A binder for this site on uridylate kinase from Archaeoglobus fulgidus faced a problem of mixed chemistry. The target's helices presented acidic and basic side chains alongside aliphatic ones, while its loops, rich in small residues, offered backbone groups for hydrogen bonding. Covering such a surface means displacing water from polar and nonpolar atoms alike. All structures and binding outcomes described here were computational predictions, and none came from an assay.

The target sequence was: MKVVLSLGGSVLSNESEKIREFAKTIESVAQQNQVFVVVGGGKLAREYIKRARELGASETFCDYIGIAATRLNAMLLISAIPSAAKKVPVDFMEAEELSKLYRVVVMGGTFPGHTTDATAALLAEFIKADVFINATNVDGVYSADPKSDTSAVKYDRLSPQQLVEIVSRSSAKAGTNVVIDLLAAKIIERSKIKTYVILGTPENIMKAVKGEAVGTVIA

The starting design, a 76-residue minibinder, was: GDDDDEDDFREFQKLLYRGFLGPDNTDEDRDDLVRHIRNASPRLRRRFRRYMRRFFRRQGFSDRQIRLVLDAFFGR

A model of the two together, with the target as the first chain:
Amino acid sequence: MKVVLSLGGSVLSNESEKIREFAKTIESVAQQNQVFVVVGGGKLAREYIKRARELGASETFCDYIGIAATRLNAMLLISAIPSAAKKVPVDFMEAEELSKLYRVVVMGGTFPGHTTDATAALLAEFIKADVFINATNVDGVYSADPKSDTSAVKYDRLSPQQLVEIVSRSSAKAGTNVVIDLLAAKIIERSKIKTYVILGTPENIMKAVKGEAVGTVIA
Amino acid sequence: GDDDDEDDFREFQKLLYRGFLGPDNTDEDRDDLVRHIRNASPRLRRRFRRYMRRFFRRQGFSDRQIRLVLDAFFGR
Repeated sequence: MKVVLSLGGSVLSNESEKIREFAKTIESVAQQNQVFVVVGGGKLAREYIKRARELGASETFCDYIGIAATRLNAMLLISAIPSAAKKVPVDFMEAEELSKLYRVVVMGGTFPGHTTDATAALLAEFIKADVFINATNVDGVYSADPKSDTSAVKYDRLSPQQLVEIVSRSSAKAGTNVVIDLLAAKIIERSKIKTYVILGTPENIMKAVKGEAVGTVIA
Repeated sequence: GDDDDEDDFREFQKLLYRGFLGPDNTDEDRDDLVRHIRNASPRLRRRFRRYMRRFFRRQGFSDRQIRLVLDAFFGR
């Protein structure tokens, strides 16, 4: 299968032990699959962007700073994955070309005006991935924010349309965790790629790749 | 005044971009946008709504999806 894994910035720690765990998981998945990994900028991106805004940078320039941070994090993850291409591709065409030679391709952001999750969804659409796995800090998509609503229920399955509707509402509500950004949800909808939204752990990634019940399935 | 309105509109544009188009946007970025809309006059909110409609249209949202998003941010 062709698998695209988005490792959200809150999931990928800069701690070597955590990075090593994800690298082992990615290598395991790559034994029988073609794997593309997209990583976020995390705390590094946020800290640099904050400083850049204080210095007067435009939002587009901040995007380039964020992209640079994602590419640095991608290089760090590559260092732990023996079967990974040693180059962070600059675009989706290069990612696809590298995938002909390497079982694992790791990339960061590519263009201003796209979130890391949107970039990963676009990559999945471009390469015609069999599955898109969004690994995040929550264990699925909920009916309401479970931190503030004890009656919130996790969905096991949603249509892409339902995902866009849920994310639209949560994006407009202050204090609410948004499980995936709205633009990524829209790309998932148009591409119709089977998507898992899961808590980013090695075990859950393996379950999603195997097609087992985990998190929320968008189909 | 009118000068304050233009400053508020520019801030809205920045917060909208930051909340949806930044590569590592956060819940705080969207919270800032929501608060800015909430604190705006009805006149400014109508202007924000028109701008946000064009913003999401450029992103490929259908008319139904745009109405859903705008209603979520601005109310019916």

In the starting model, binder helix 1 placed Y17 and R18 against target E59 and its neighbours, and F20 and L21 against target L182 and L183, respectively. The following loop ran past target D63 and T116, and helix 2 lay along the target loop around A172. Binder F61, between helices 3 and 4, rested on target L182, L183 and K186, while helix 4 met the stretch from target V164 to A172. This design was the first incumbent, the running best on which each trial was built and against which it was judged.

Trial 1 made the mutation F20S, and predicted binding stayed put. The binder's phenylalanine had lain against target S171 and L182, whereas serine only grazed target T115 and D181. Nearby, a backbone hydrogen bond from binder L21 to target H114 gave way to one from binder G22 to target T115. Either the ring contributed little or this rearrangement made up for it. The mutation was not kept.

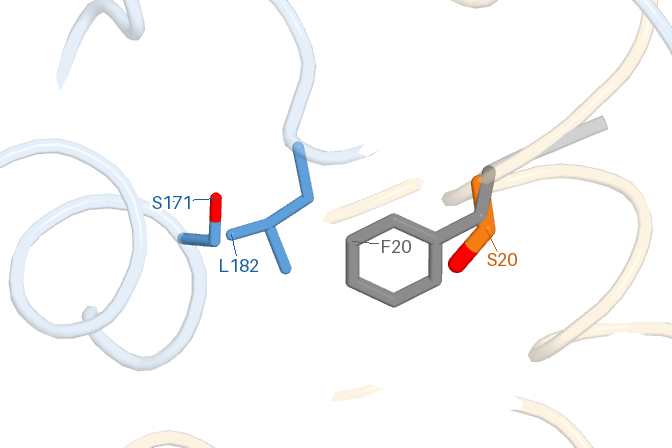
Binder mutation F20S is shown near target S171 and L182, with the old side chain gray, the new one orange and target residues blue. Here and below, any dashes link polar atoms that lie close in one sampled model; the text follows the consensus of the predictions, so the two can differ.

Introduced together in trial 2, Y17N, F20N and V34I gave a predicted affinity that was conserved. Binder Y17 had hydrogen-bonded to target D63 and the backbone of target G113, but the shorter asparagine found no steady partner, and binder N20 made only glancing contact. In helix 2, isoleucine extended the valine's contact with target A172 to K173 and A174, and binder D24 gained a salt bridge to target R46. Gains may have offset losses, although the trial could not separate them. The incumbent remained.

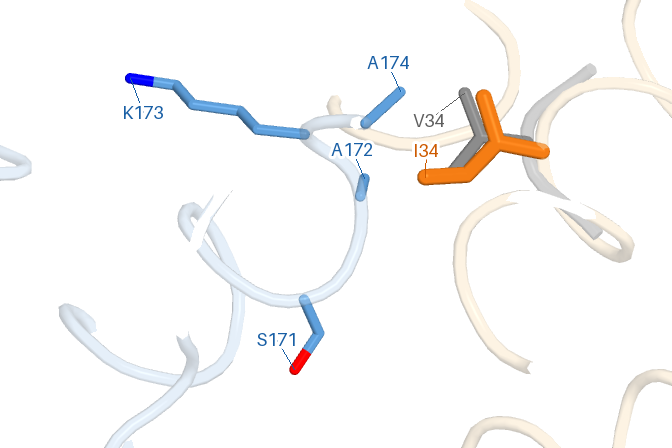
Binder mutation V34I is shown beside target S171, A172, K173 and A174.

Trial 3 modeled F61E, which appeared to impair binding severely. The binder's phenylalanine had covered target L182, L183 and K186, and with glutamate there the binder could no longer be placed on the target with confidence. Glutamate might in principle pair with the lysine, but burying a carboxylate against leucines is costly, so the likely cause was the loss of a hydrophobic anchor. F61 was retained.

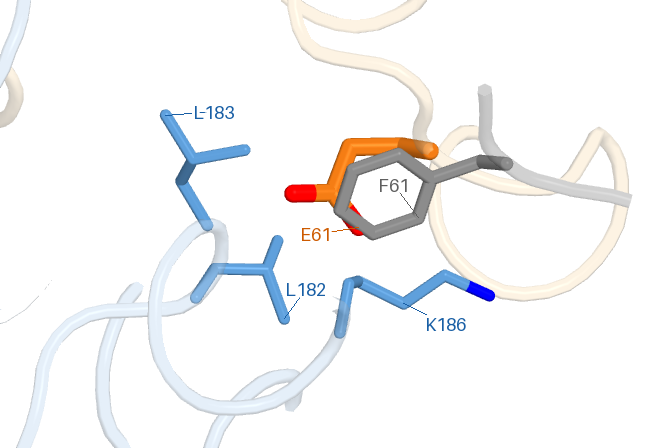
Binder mutation F61E is shown with target L182, L183 and K186.

With V34Y in trial 4, computed binding held about level. Valine had sat against target A172, which the tyrosine only brushed despite its size. Small contacts came and went elsewhere, and the ring apparently found nothing to fill on this target loop. The incumbent was unchanged.

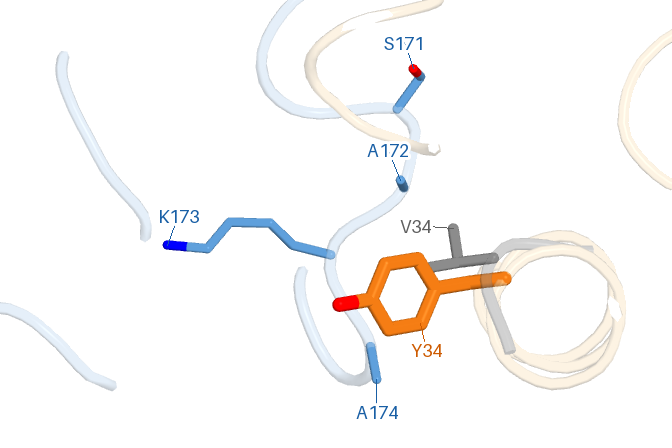
Binder mutation V34Y is shown next to target S171, A172, K173 and A174.

In trial 5, R18W, F20Q and D29Q gave a modeled affinity much like the incumbent's. Binder R18 had formed a salt bridge with target E59 while sitting near the like charge of target R53. Tryptophan removed both the attraction and the repulsion, and spread over target E59, T60, D63, P112 and G113, while binder Y17 lost its hold on target E59 and D63. Both new glutamines touched the target only lightly. One aromatic side chain seemed to have taken over another's surface for no net gain, and none of the mutations was kept.

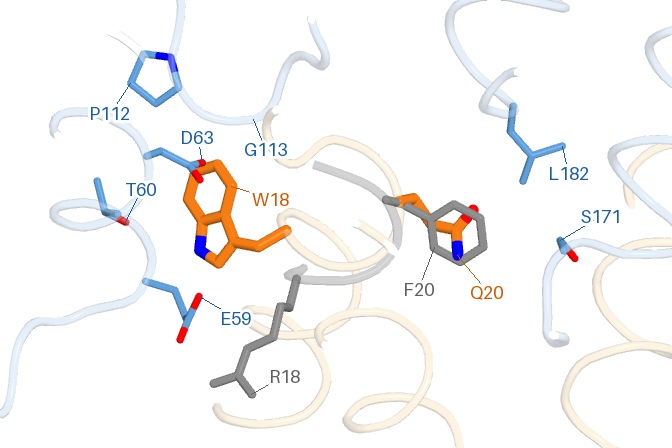
Binder mutations R18W and F20Q are shown with target E59, T60, D63, P112, G113, S171 and L182.

Trial 6 modeled P23I, Q59E and F73Y, which together appeared to enhance binding. In the binder's first loop, proline had contacted target D63 and hydrogen-bonded through its backbone to target T116. Isoleucine lay against both, reached target G66 and I67, and made a backbone hydrogen bond to target D63, plausibly using the amide hydrogen that proline lacks. In helix 4, tyrosine kept the phenylalanine's contacts with target S171 and A172 and added hydrogen bonds to that serine's side chain and backbone. In helix 3, binder Q59 had leaned on target L183, whereas its replacement only skimmed target L183 and K186. No single mutation could be credited, and all three passed into the new incumbent.

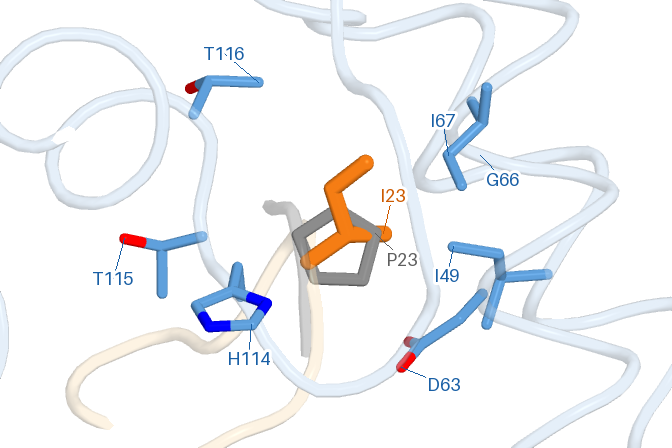
Binder mutation P23I is shown among target I49, D63, G66, I67, H114, T115 and T116.

When trial 7 made G22R, predicted binding stayed where it was. This loop glycine had scarcely met the target. Arginine reached target I49 and formed salt bridges with target E59 and D63, but also approached the positive charge of target R53. That repulsion, along with the cost of stripping water from charged groups, may have cancelled the benefit. The glycine stayed.

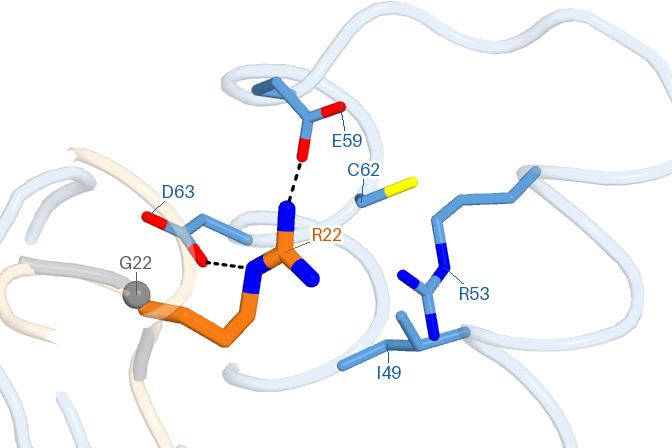
Binder mutation G22R is shown with target I49, R53, E59, C62 and D63.

Introduced in trial 8, Y17L, I23N and F61E gave a predicted affinity that was badly compromised. The incumbent had used Y17 and I23 around target D63, and F61 on target L182 and L183. The variant had no reliable binding arrangement from which to read new contacts. F61E had caused a similar collapse alone and was the natural suspect, leaving the effects of the other mutations unknown. All were discarded.

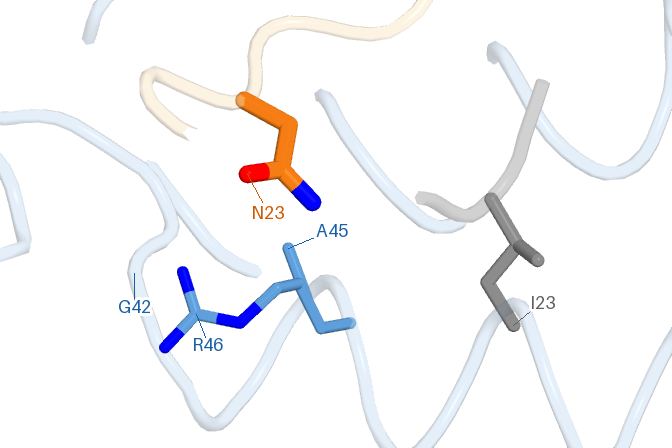
Binder mutation I23N is shown near target G42, A45 and R46, with the old binder laid onto the new pose.

The mutation modeled in trial 9 was G19Y, and it appeared to strengthen binding. The glycine, in helix 1, had made no lasting contact, and tyrosine merely grazed target S171. Elsewhere, binder R30 settled against target A172, K173 and A174, while binder D27 let go of target N177. The tyrosine's own contact hardly explained the gain, which may have come from this shift or from replacing a flexible glycine within a helix. G19Y was carried forward.

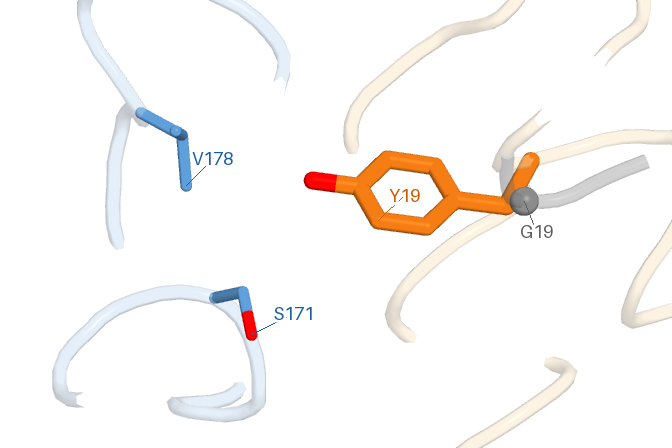
Binder mutation G19Y is shown with target S171 and V178.

With Q65E in trial 10, predicted binding went down. This helix 4 glutamine had rested on target V164 and hydrogen-bonded to both K186 and E189 of the target. Glutamate kept the valine contact and formed a salt bridge with the lysine, but set a negative charge beside target E189. An amide can both donate and accept hydrogen bonds, which probably suited these oppositely charged partners better than a carboxylate did. The incumbent kept Q65.

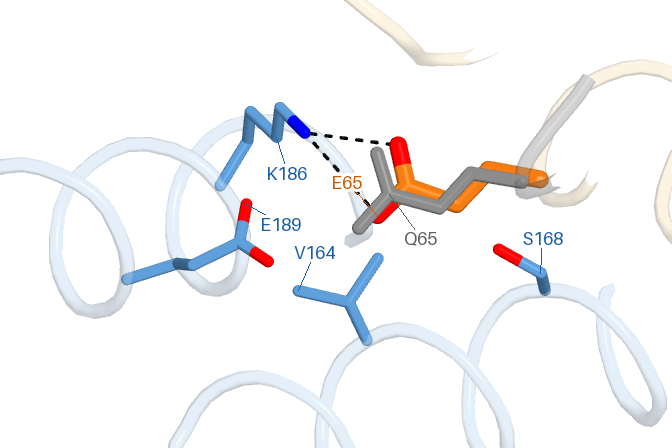
Binder mutation Q65E is shown with target V164, S168, K186 and E189.

Placed in the binder in trial 11, G60Y gave a lower computed affinity. The glycine, just before binder F61, had hydrogen-bonded through its backbone to target K186. Tyrosine lost that bond and made only a faint contact with the lysine. Glycine can adopt backbone angles that strain other residues, so the substitution may have distorted this loop. It was not adopted.

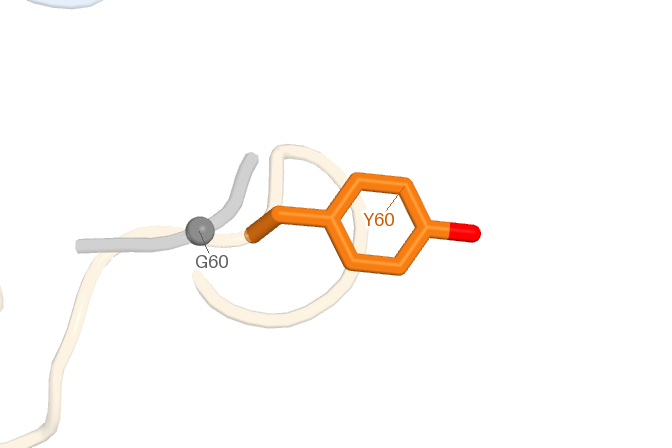
Binder mutation G60Y is shown with no target residue close enough to be drawn.

Trial 12 modeled S62T, which appeared to leave binding unaffected. In the same binder loop, serine and threonine alike only brushed target K186, so the added methyl group seemed to have little to do. Binder D24 lost contact with target R46 and I49, as it had in the previous two trials, suggesting that this loss alone had not caused those declines. The incumbent stood.

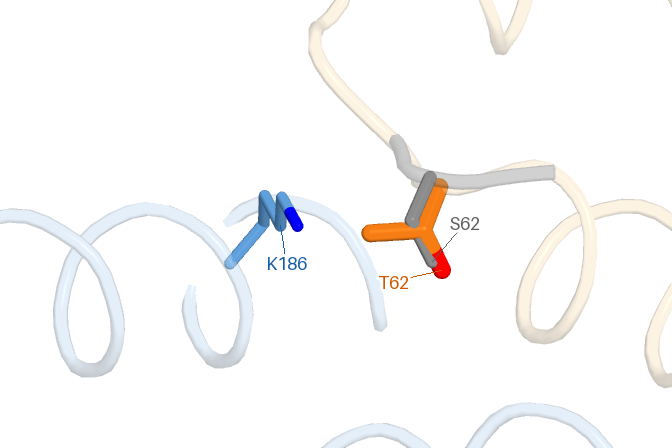
Binder mutation S62T is shown beside target K186.

Trial 13 made I23Y, and predicted binding fell. Tyrosine preserved the isoleucine's contacts with target D63, G66 and I67, extended to target T70, G109, T115 and T116, and hydrogen-bonded to the backbone of target G109. These richer contacts did not explain the decline. The bulky ring may have strained the loop, where neighbouring binder D24 lost contact with target A45 and I49. Isoleucine was retained.

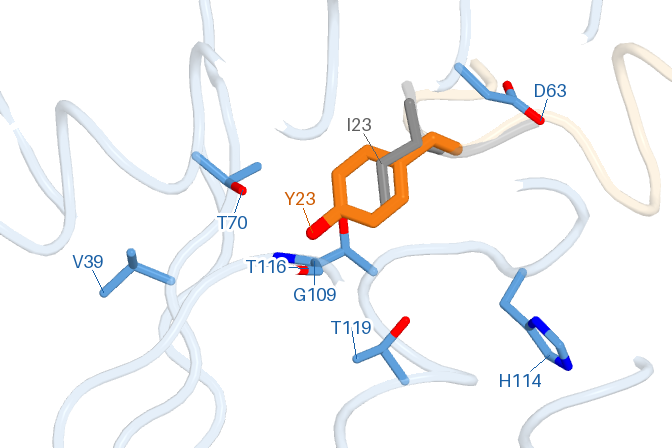
Binder mutation I23Y is shown among target V39, D63, T70, G109, H114, T116 and T119.

Introduced in trial 14, L68Q gave an essentially unchanged predicted affinity. The helix 4 leucine had lain against target E165 and R169, whereas glutamine kept only a slight contact with the former. Leucine had presumably gained little from lying against charged side chains, so little was lost. The mutation was not carried forward.

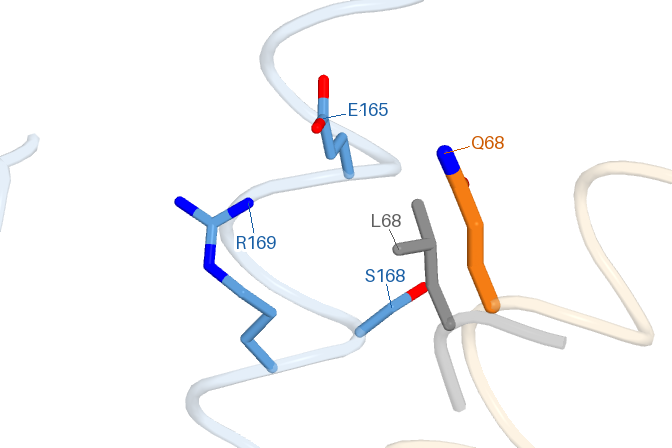
Binder mutation L68Q is shown with target E165, S168 and R169.

Trial 15 modeled Y73W, and it appeared to improve binding. Both rings lay against target S171 and A172, but the tyrosine in this incumbent hydrogen-bonded to the serine's backbone, whereas tryptophan bonded to its side chain. Binder Y19 now took up a bond to that backbone, while binder V34 lost contact with target A172. The broader indole, with its own hydrogen-bond donor, may have covered the loop better while leaving room for Y19 to engage. This variant became the incumbent.

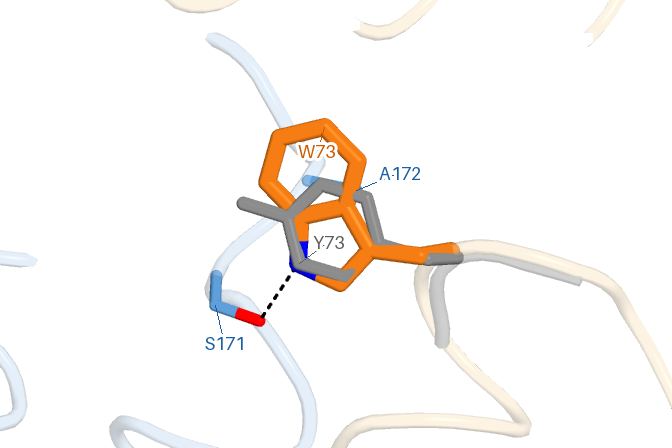
Binder mutation Y73W is shown with target S171 and A172.

With K14R in trial 16, computed binding stayed put. The helix 1 lysine had rested against target E59, which arginine hardly reached, and binder D29 gained a salt bridge with target R53. The exchange preserved the positive charge at what seemed to be a peripheral position, and it was not kept.

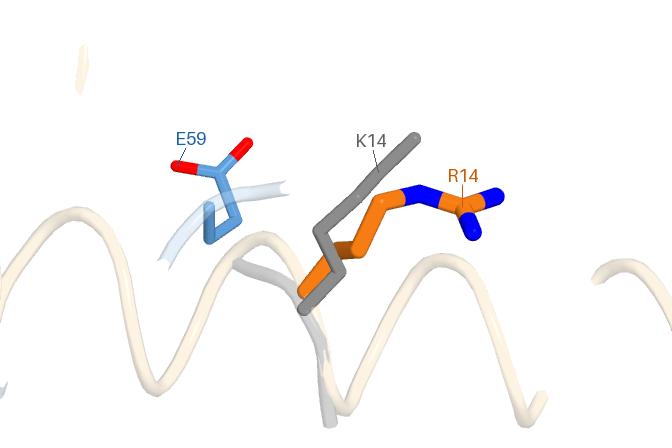
Binder mutation K14R is shown near target E59.

The best design overall was therefore the one from trial 15, which carried G19Y, P23I, Q59E and F73W relative to the start. It was predicted to bind far better than the starting design, with a confidently modeled interface.

Its sequence was: GDDDDEDDFREFQKLLYRYFLGIDNTDEDRDDLVRHIRNASPRLRRRFRRYMRRFFRREGFSDRQIRLVLDAWFGR

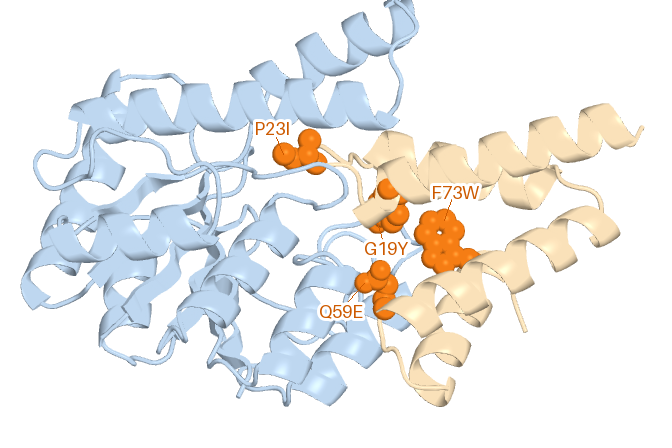
The whole final complex is shown with the target pale blue, the binder pale orange and the side chains that differ from the start as orange spheres.

Taken together, the predictions favored a hydrophobic anchor at binder position 61, where phenylalanine covered target L182 and L183. They favored glycine at binder position 60, with its backbone bonded to target K186, and a neutral amide at position 65 to bridge target K186 and E189. Around target S171 they preferred aromatic side chains able to hydrogen-bond, namely binder Y19 and W73. At binder position 23, a medium-sized aliphatic side chain appeared to suit target G66 and I67, although isoleucine's advantage over proline was never isolated. Binder positions 14, 20, 22, 34, 62 and 68 tolerated the substitutions tried without benefiting from them. The changes to avoid, by these predictions, were a carboxylate at binder position 61 or 65 and a bulky ring at position 23 or 60, even where a new salt bridge or a wider contact made the change look attractive.